# Side-chain swaps in a minibinder against excisionase

The surface of excisionase covered by the binder ran from an N-terminal strand, across neighbouring helices and a short loop, to a partly hydrophobic patch near the C-terminus. The 66-residue minibinder paired its own strand with the target's and laid three helices over the rest.

Target sequence: MEQIKLSEKAERALILSQLNENSAMIIDLDDVALILNCGYDYVQSKISKKPGFPEPVQGINGKSVLFKSGDVIRWVNRQARTRKN

Starting binder: QGLTVSKARLRRLLRPYRRFVIRQYYRALRIAAKEGGGSEEDVREYLRSRPKNFREIVEEIERKLQ

Modelled complex:
């Protein structure tokens, strides 16, 4: 029984890759960057400002910008599908 | 404090993760091009901002499976 320890980044990325449009896991902008393979600054300045990008859910004290993962994934999926039609 | 998984389970996760990476790359590229009105500058900005996370994660997993 061989056990492998993954880095925290690899662990997080694998978890995020298994989420879907119905997922309730709360994620932040660093997680969005991992999902889309782009820089945090690009997510903050460009992705999060695009039309229809989900409204954040607020954390305690409002210090973190947080999202329901399913909403983000749904938004990403919808962007990719508009060309098909 | 990373995730500890069996080697067998990690092998089963790798192929779905590779597919996720490919899918997300094309989705992100379309998002950049579409929202910028097809702007080459927006696409270039996305490409400049893109870290090598997917490649690094895949390479880590492959190395640890050997």
């Amino acid at each position: 029984m061989e056990q492998i320890k993954l880095s925290e980044k690899a662990e997080r990325a694998l978890i995020l890759s298994q989420l879907n449009e119905n997922s309730a896991m709360i994620i932040d902008l660093d997680d969005v960057a991992l999902i889309l393979n782009c820089g945090y600054d690009y997510v903050q300045s460009k992705i999060s400002k695009k039309p229809g990008f989900p409204e954040p859910v607020q954390g305690i004290n409002g210090k973190s910008v947080l999202f329901k993962s399913g909403d983000v994934i749904r938004w990403v999926n919808r962007q990719a599908r508009t060309r098909k039609n | 404090q990373g995730l500890t998984v069996s080697k067998a389970r990690l092998r089963r996760l790798l192929r779905p993760y590779r597919r996720f990476v490919i899918r997300q790359y094309y989705r992100a590229l379309r998002i950049a091009a579409k929202e910028g009105g097809g702007s080459e500058e927006d696409v270039r900005e996305y490409l400049r901002s893109r870290p090598k996370n997917f490649r690094e994660i895949v390479e880590e997993i492959e190395r640890k499976l050997q």

Every structure and every effect on binding described here was predicted by computation, not measured. Each candidate was made from, and compared with, the best design so far.

## G2E/K7E/A32N

Predicted affinity fell sharply with G2E/K7E/A32N, and the binder could not be placed reliably. Binder Lys7 had formed a salt bridge with target Glu2, so reversing its charge plausibly introduced repulsion, although the other swaps may have contributed.

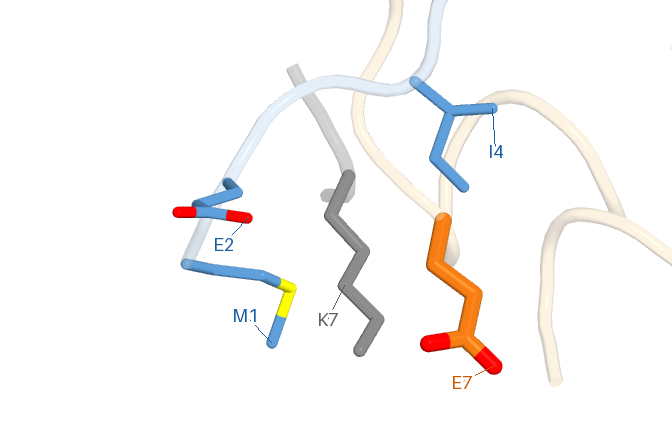
K7E beside target Met1, Glu2 and Ile4, with the old side chain gray, the new one orange and target residues blue. Each close-up shows one of several predicted models, with close polar atoms joined by dashes; the text follows the consensus of the predictions, so the two can differ.

## R30A/K34A/E35Q

R30A/K34A/E35Q was predicted to be neutral and was not kept. The binder lost Arg30's hydrogen bond to the target Ala80 backbone and most of Glu35's packing against target Lys50, while its Ile31 gained contact with target Leu36. The lost contacts appeared dispensable or compensated.

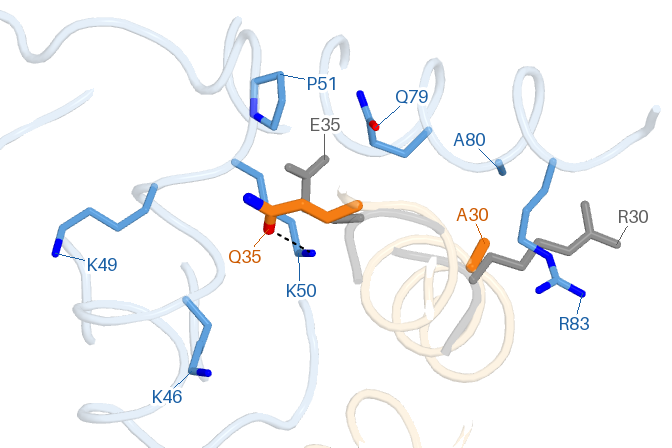
R30A/E35Q near target Lys50, Gln79 and Ala80.

## K7F/R30F/N53E

The K7F/R30F/N53E candidate was expected to hurt badly, and no dependable complex emerged. Phenylalanine could reproduce neither binder Lys7's salt bridge to target Glu2 nor binder Arg30's hydrogen bond. Since losing Arg30 had been tolerated, Lys7 was the likelier loss to matter, though no swap was isolated.

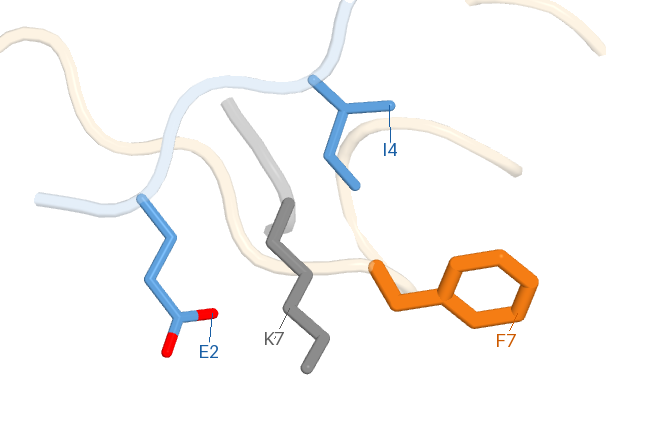
K7F laid onto the earlier design's pose, beside target Glu2 and Ile4.

## R30W/I31V/Y46H

R30W/I31V/Y46H was predicted to be strongly deleterious. Binder Trp30 made no lasting contact, and Val31 retained target Trp75 and Gln79 but lost Lys50 and Val76. Binder His46 still met target Tyr42, yet lacked tyrosine's hydrogen bond to the target Leu36 backbone, perhaps because it was too short.

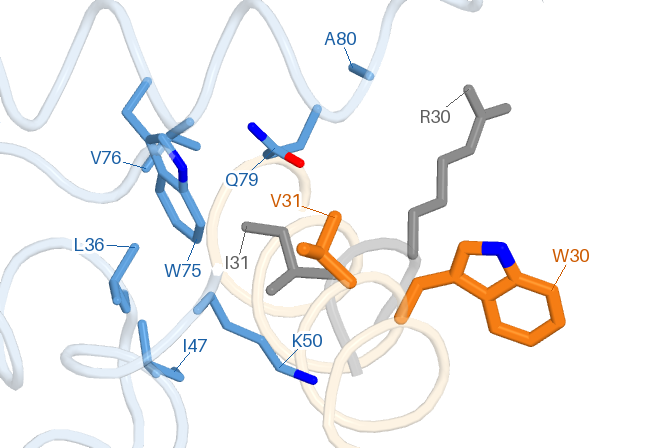
I31V and R30W near target Lys50, Trp75, Val76 and Ala80.

## V5E/F54I

With V5E/F54I, predicted affinity dropped steeply, leaving the binding mode uncertain. Binder Val5 had paired its backbone with target Ile4, and binder Phe54 had rested against target Asn37. Glutamate favors strands less than valine does, and isoleucine lacks a flat ring, so either could have been responsible.

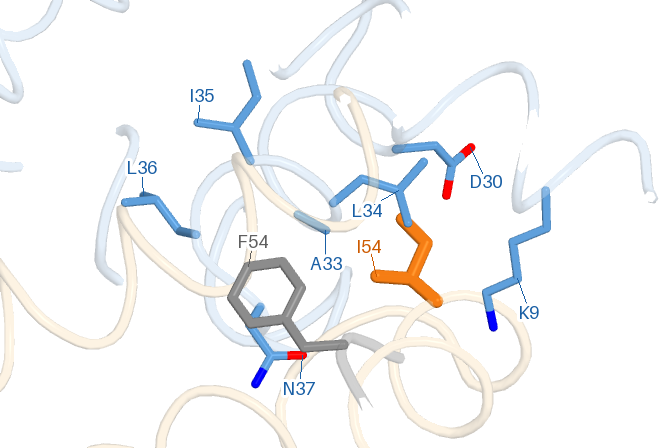
F54I laid onto the earlier design's pose, near target Leu34, Ile35 and Asn37.

## P51S/F54H

Predicted affinity rose with P51S/F54H, which became the best design so far. Binder His54 kept a ring against target Asn37 and added packing and a hydrogen bond at target Leu34, whose backbone offered a polar partner. Binder Ser51 touched the target's Asn37–Cys38 loop more lightly than proline had, but may have relaxed the binder backbone.

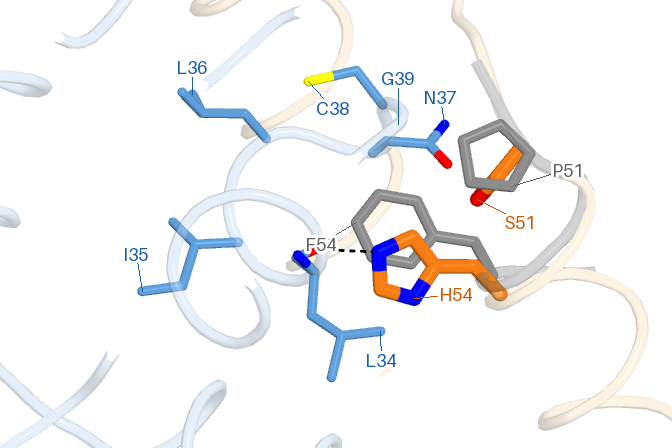
F54H and P51S beside target Leu34, Asn37 and Cys38.

## R27N/I31Y/Y46R

A large fall in predicted affinity followed R27N/I31Y/Y46R. Although binder Tyr31 reached target Tyr42 and Ile47, the short binder Asn27 lost arginine's hold on target Val76 and Asn77. Binder Arg46 made no stable contact, giving up tyrosine's packing and its hydrogen bonds to the target Leu36 and Asn37 backbone.

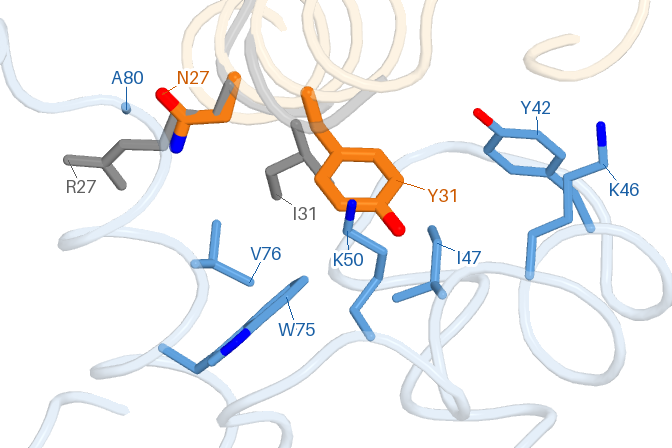
I31Y and R27N among target Tyr42, Ile47, Trp75 and Ala80.

## Q1D/L65F

Q1D/L65F was expected to hurt. Binder Asp1 kept the backbone hydrogen bond to target Glu8 but brought a negative charge beside it, a likely source of repulsion. Binder Phe65, like the leucine before it, only grazed target Ile4.

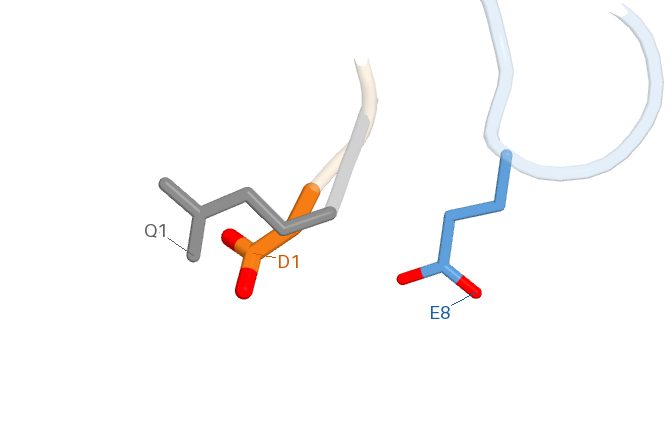
Q1D beside target Glu8.

## E35D/S51H

The pair E35D/S51H was predicted to be deleterious. Binder Asp35 gained a salt bridge with target Lys50, while binder His51 remained peripheral and Val5 lost its packing against target Leu6. Exposed salt bridges compete with water, so this one may have offered little.

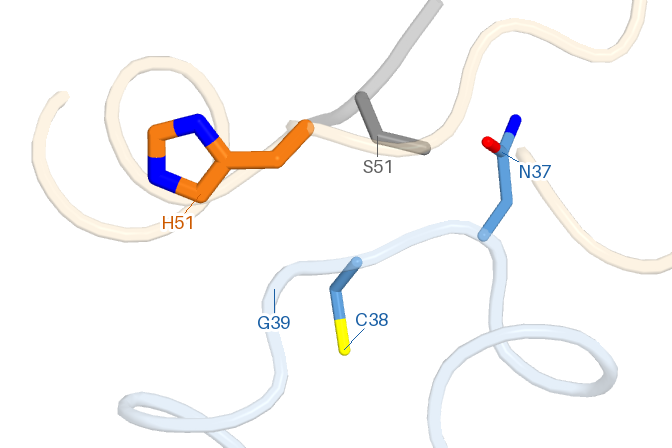
S51H near target Asn37, Cys38 and Gly39.

## L3M/I31V

L3M/I31V was expected to help, and both swaps were carried forward. Binder Met3 preserved the strand pairing and added packing against target Leu6, plausibly through its longer, flexible side chain. Binder Val31 lost target Val76 but stayed against Lys50, Trp75 and Gln79. Its acceptance here suggested that R30W or Y46H had driven the earlier fall involving I31V.

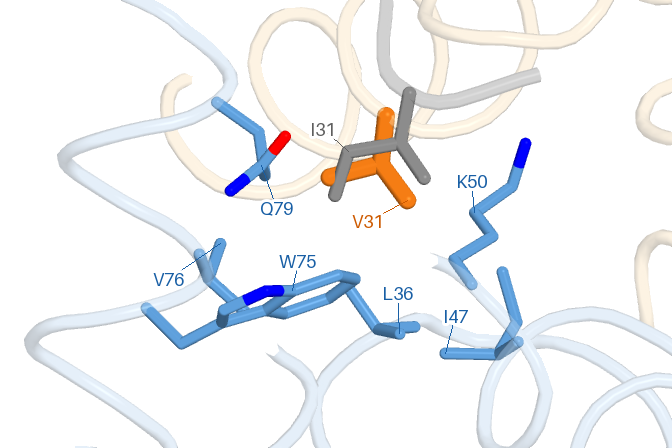
I31V among target Lys50, Trp75, Val76 and Gln79.

## A32S/E60D

Predicted affinity fell sharply after A32S/E60D. Binder Ser32 gained a hydrogen bond to target Tyr42, but binder Asp60 lost glutamate's bonds to the side chain and backbone of target Ser7, probably for lack of reach. Hydrogen bonds to target Asn37 and Ala80 also disappeared.

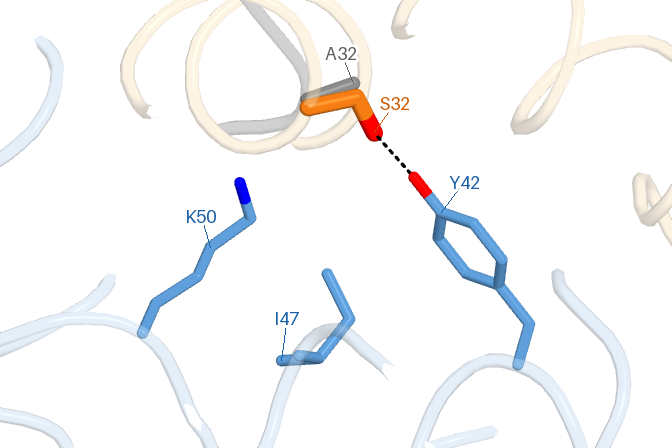
A32S near target Tyr42, Ile47 and Lys50.

## S49A/I57R

S49A/I57R was predicted to be highly deleterious, and gave no trustworthy arrangement of the chains. Binder Ile57 had lain against target Lys9 and Ala10, where arginine would add bulk and a like charge. Binder Ser49 had bonded to target Gly39 through its backbone, as alanine also could, making I57R the stronger suspect.

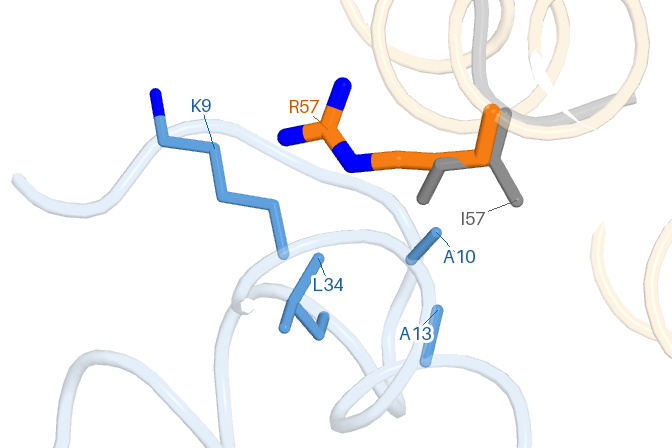
I57R near target Lys9, Ala10, Ala13 and Leu34.

## L13M/Q24L

The swaps L13M/Q24L were expected to hurt considerably. Binder Met13 maintained contact with target Leu14, and binder Leu24 packed against target Ile35, Leu36 and Asn37 more closely than glutamine had. Binder His54 lost its backbone bond to target Asn37, but the contacts did not clearly explain so large a fall.

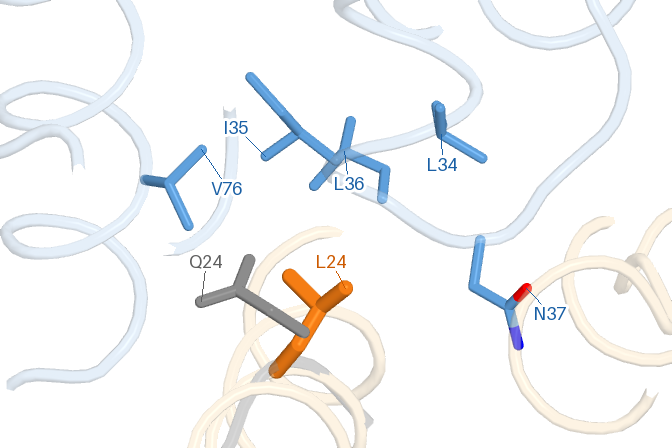
Q24L beside target Ile35, Leu36 and Asn37.

## A28I/K52S/I61L

A28I/K52S/I61L lowered predicted affinity. Binder Ile28 gained packing against target Leu36 and Cys38, whereas binder Leu61 loosened from target Leu14 and binder Ser52 made no lasting contact. Binder Val31 lost target Trp75 and its bond to Lys50, suggesting that the added bulk nearby had shifted the helix.

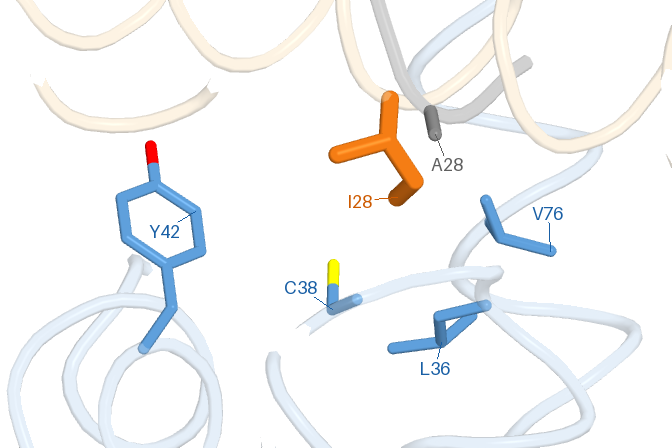
A28I near target Leu36, Cys38, Tyr42 and Val76.

## F20Y/K34R/E35G

F20Y/K34R/E35G was predicted to be beneficial and became the best design so far. Where lysine had only packed against target Gln79, binder Arg34 also hydrogen-bonded to that residue's backbone. The backbones of binder Ala32 and Arg34 gained bonds to target Lys50, perhaps aided by the flexible Gly35 beside them. Binder Tyr20 met target Ser17 as phenylalanine had, and no swap could be credited alone.

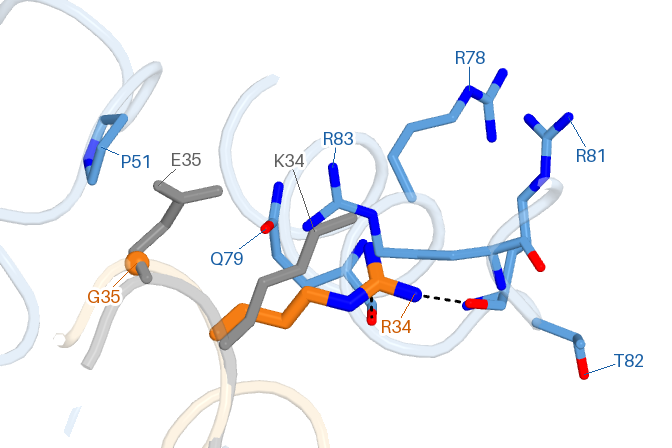
K34R/E35G near target Pro51, Arg78 and Gln79.

## R9E/H54F

Predicted affinity was essentially unchanged by R9E/H54F, which was not kept. Binder Glu9 lost only a marginal contact with target Gln18. Binder Phe54 retained target Asn37 without histidine's bond to target Leu34, implying that this bond was not essential and that P51S may have contributed to the earlier gain.

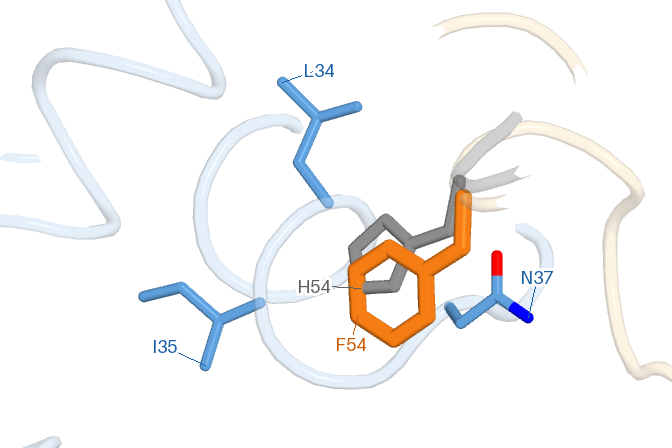
H54F beside target Leu34, Ile35 and Asn37.

## L3M/F20Y/I31V/K34R/E35G/P51S/F54H

The best design overall combined these seven swaps, and its predicted affinity was far above that of the start, with a confidently modelled interface.

Final binder: QGMTVSKARLRRLLRPYRRYVIRQYYRALRVAARGGGGSEEDVREYLRSRSKNHREIVEEIERKLQ

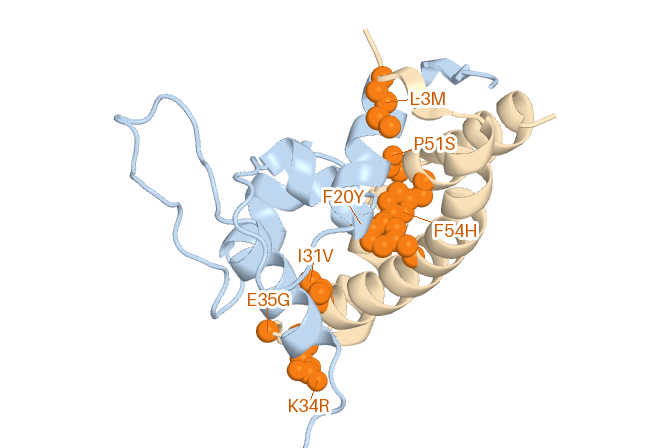
The final complex, with the target pale blue, the binder pale orange and the side chains that differ from the start as orange spheres.

The predictions favored a binder strand paired with target Glu2 to Leu6, with hydrophobic side chains at binder positions 3 and 5 and a positive one at 7. Around target Leu34 to Tyr42, they favored a binder with tyrosine at 46, a flat ring at 54 and a small residue at 51. Near target Lys50 and Trp75 to Ala80, the preferred binder had a compact aliphatic residue at 31, long hydrogen-bonding arginines at 27 and 34, and glycine at 35. Binder Ile57 supplied nonpolar packing against target Lys9 and Ala10, and binder Glu60 had the length to reach target Ser7.

Because swaps always came in groups, these preferences remained inferences. They argued against like charges beside target Glu2, Glu8 or Lys9, against shortening side chains such as binder Tyr46 and Glu60, and against adding hydrophobic bulk at binder positions 24 or 28 merely to gain contact.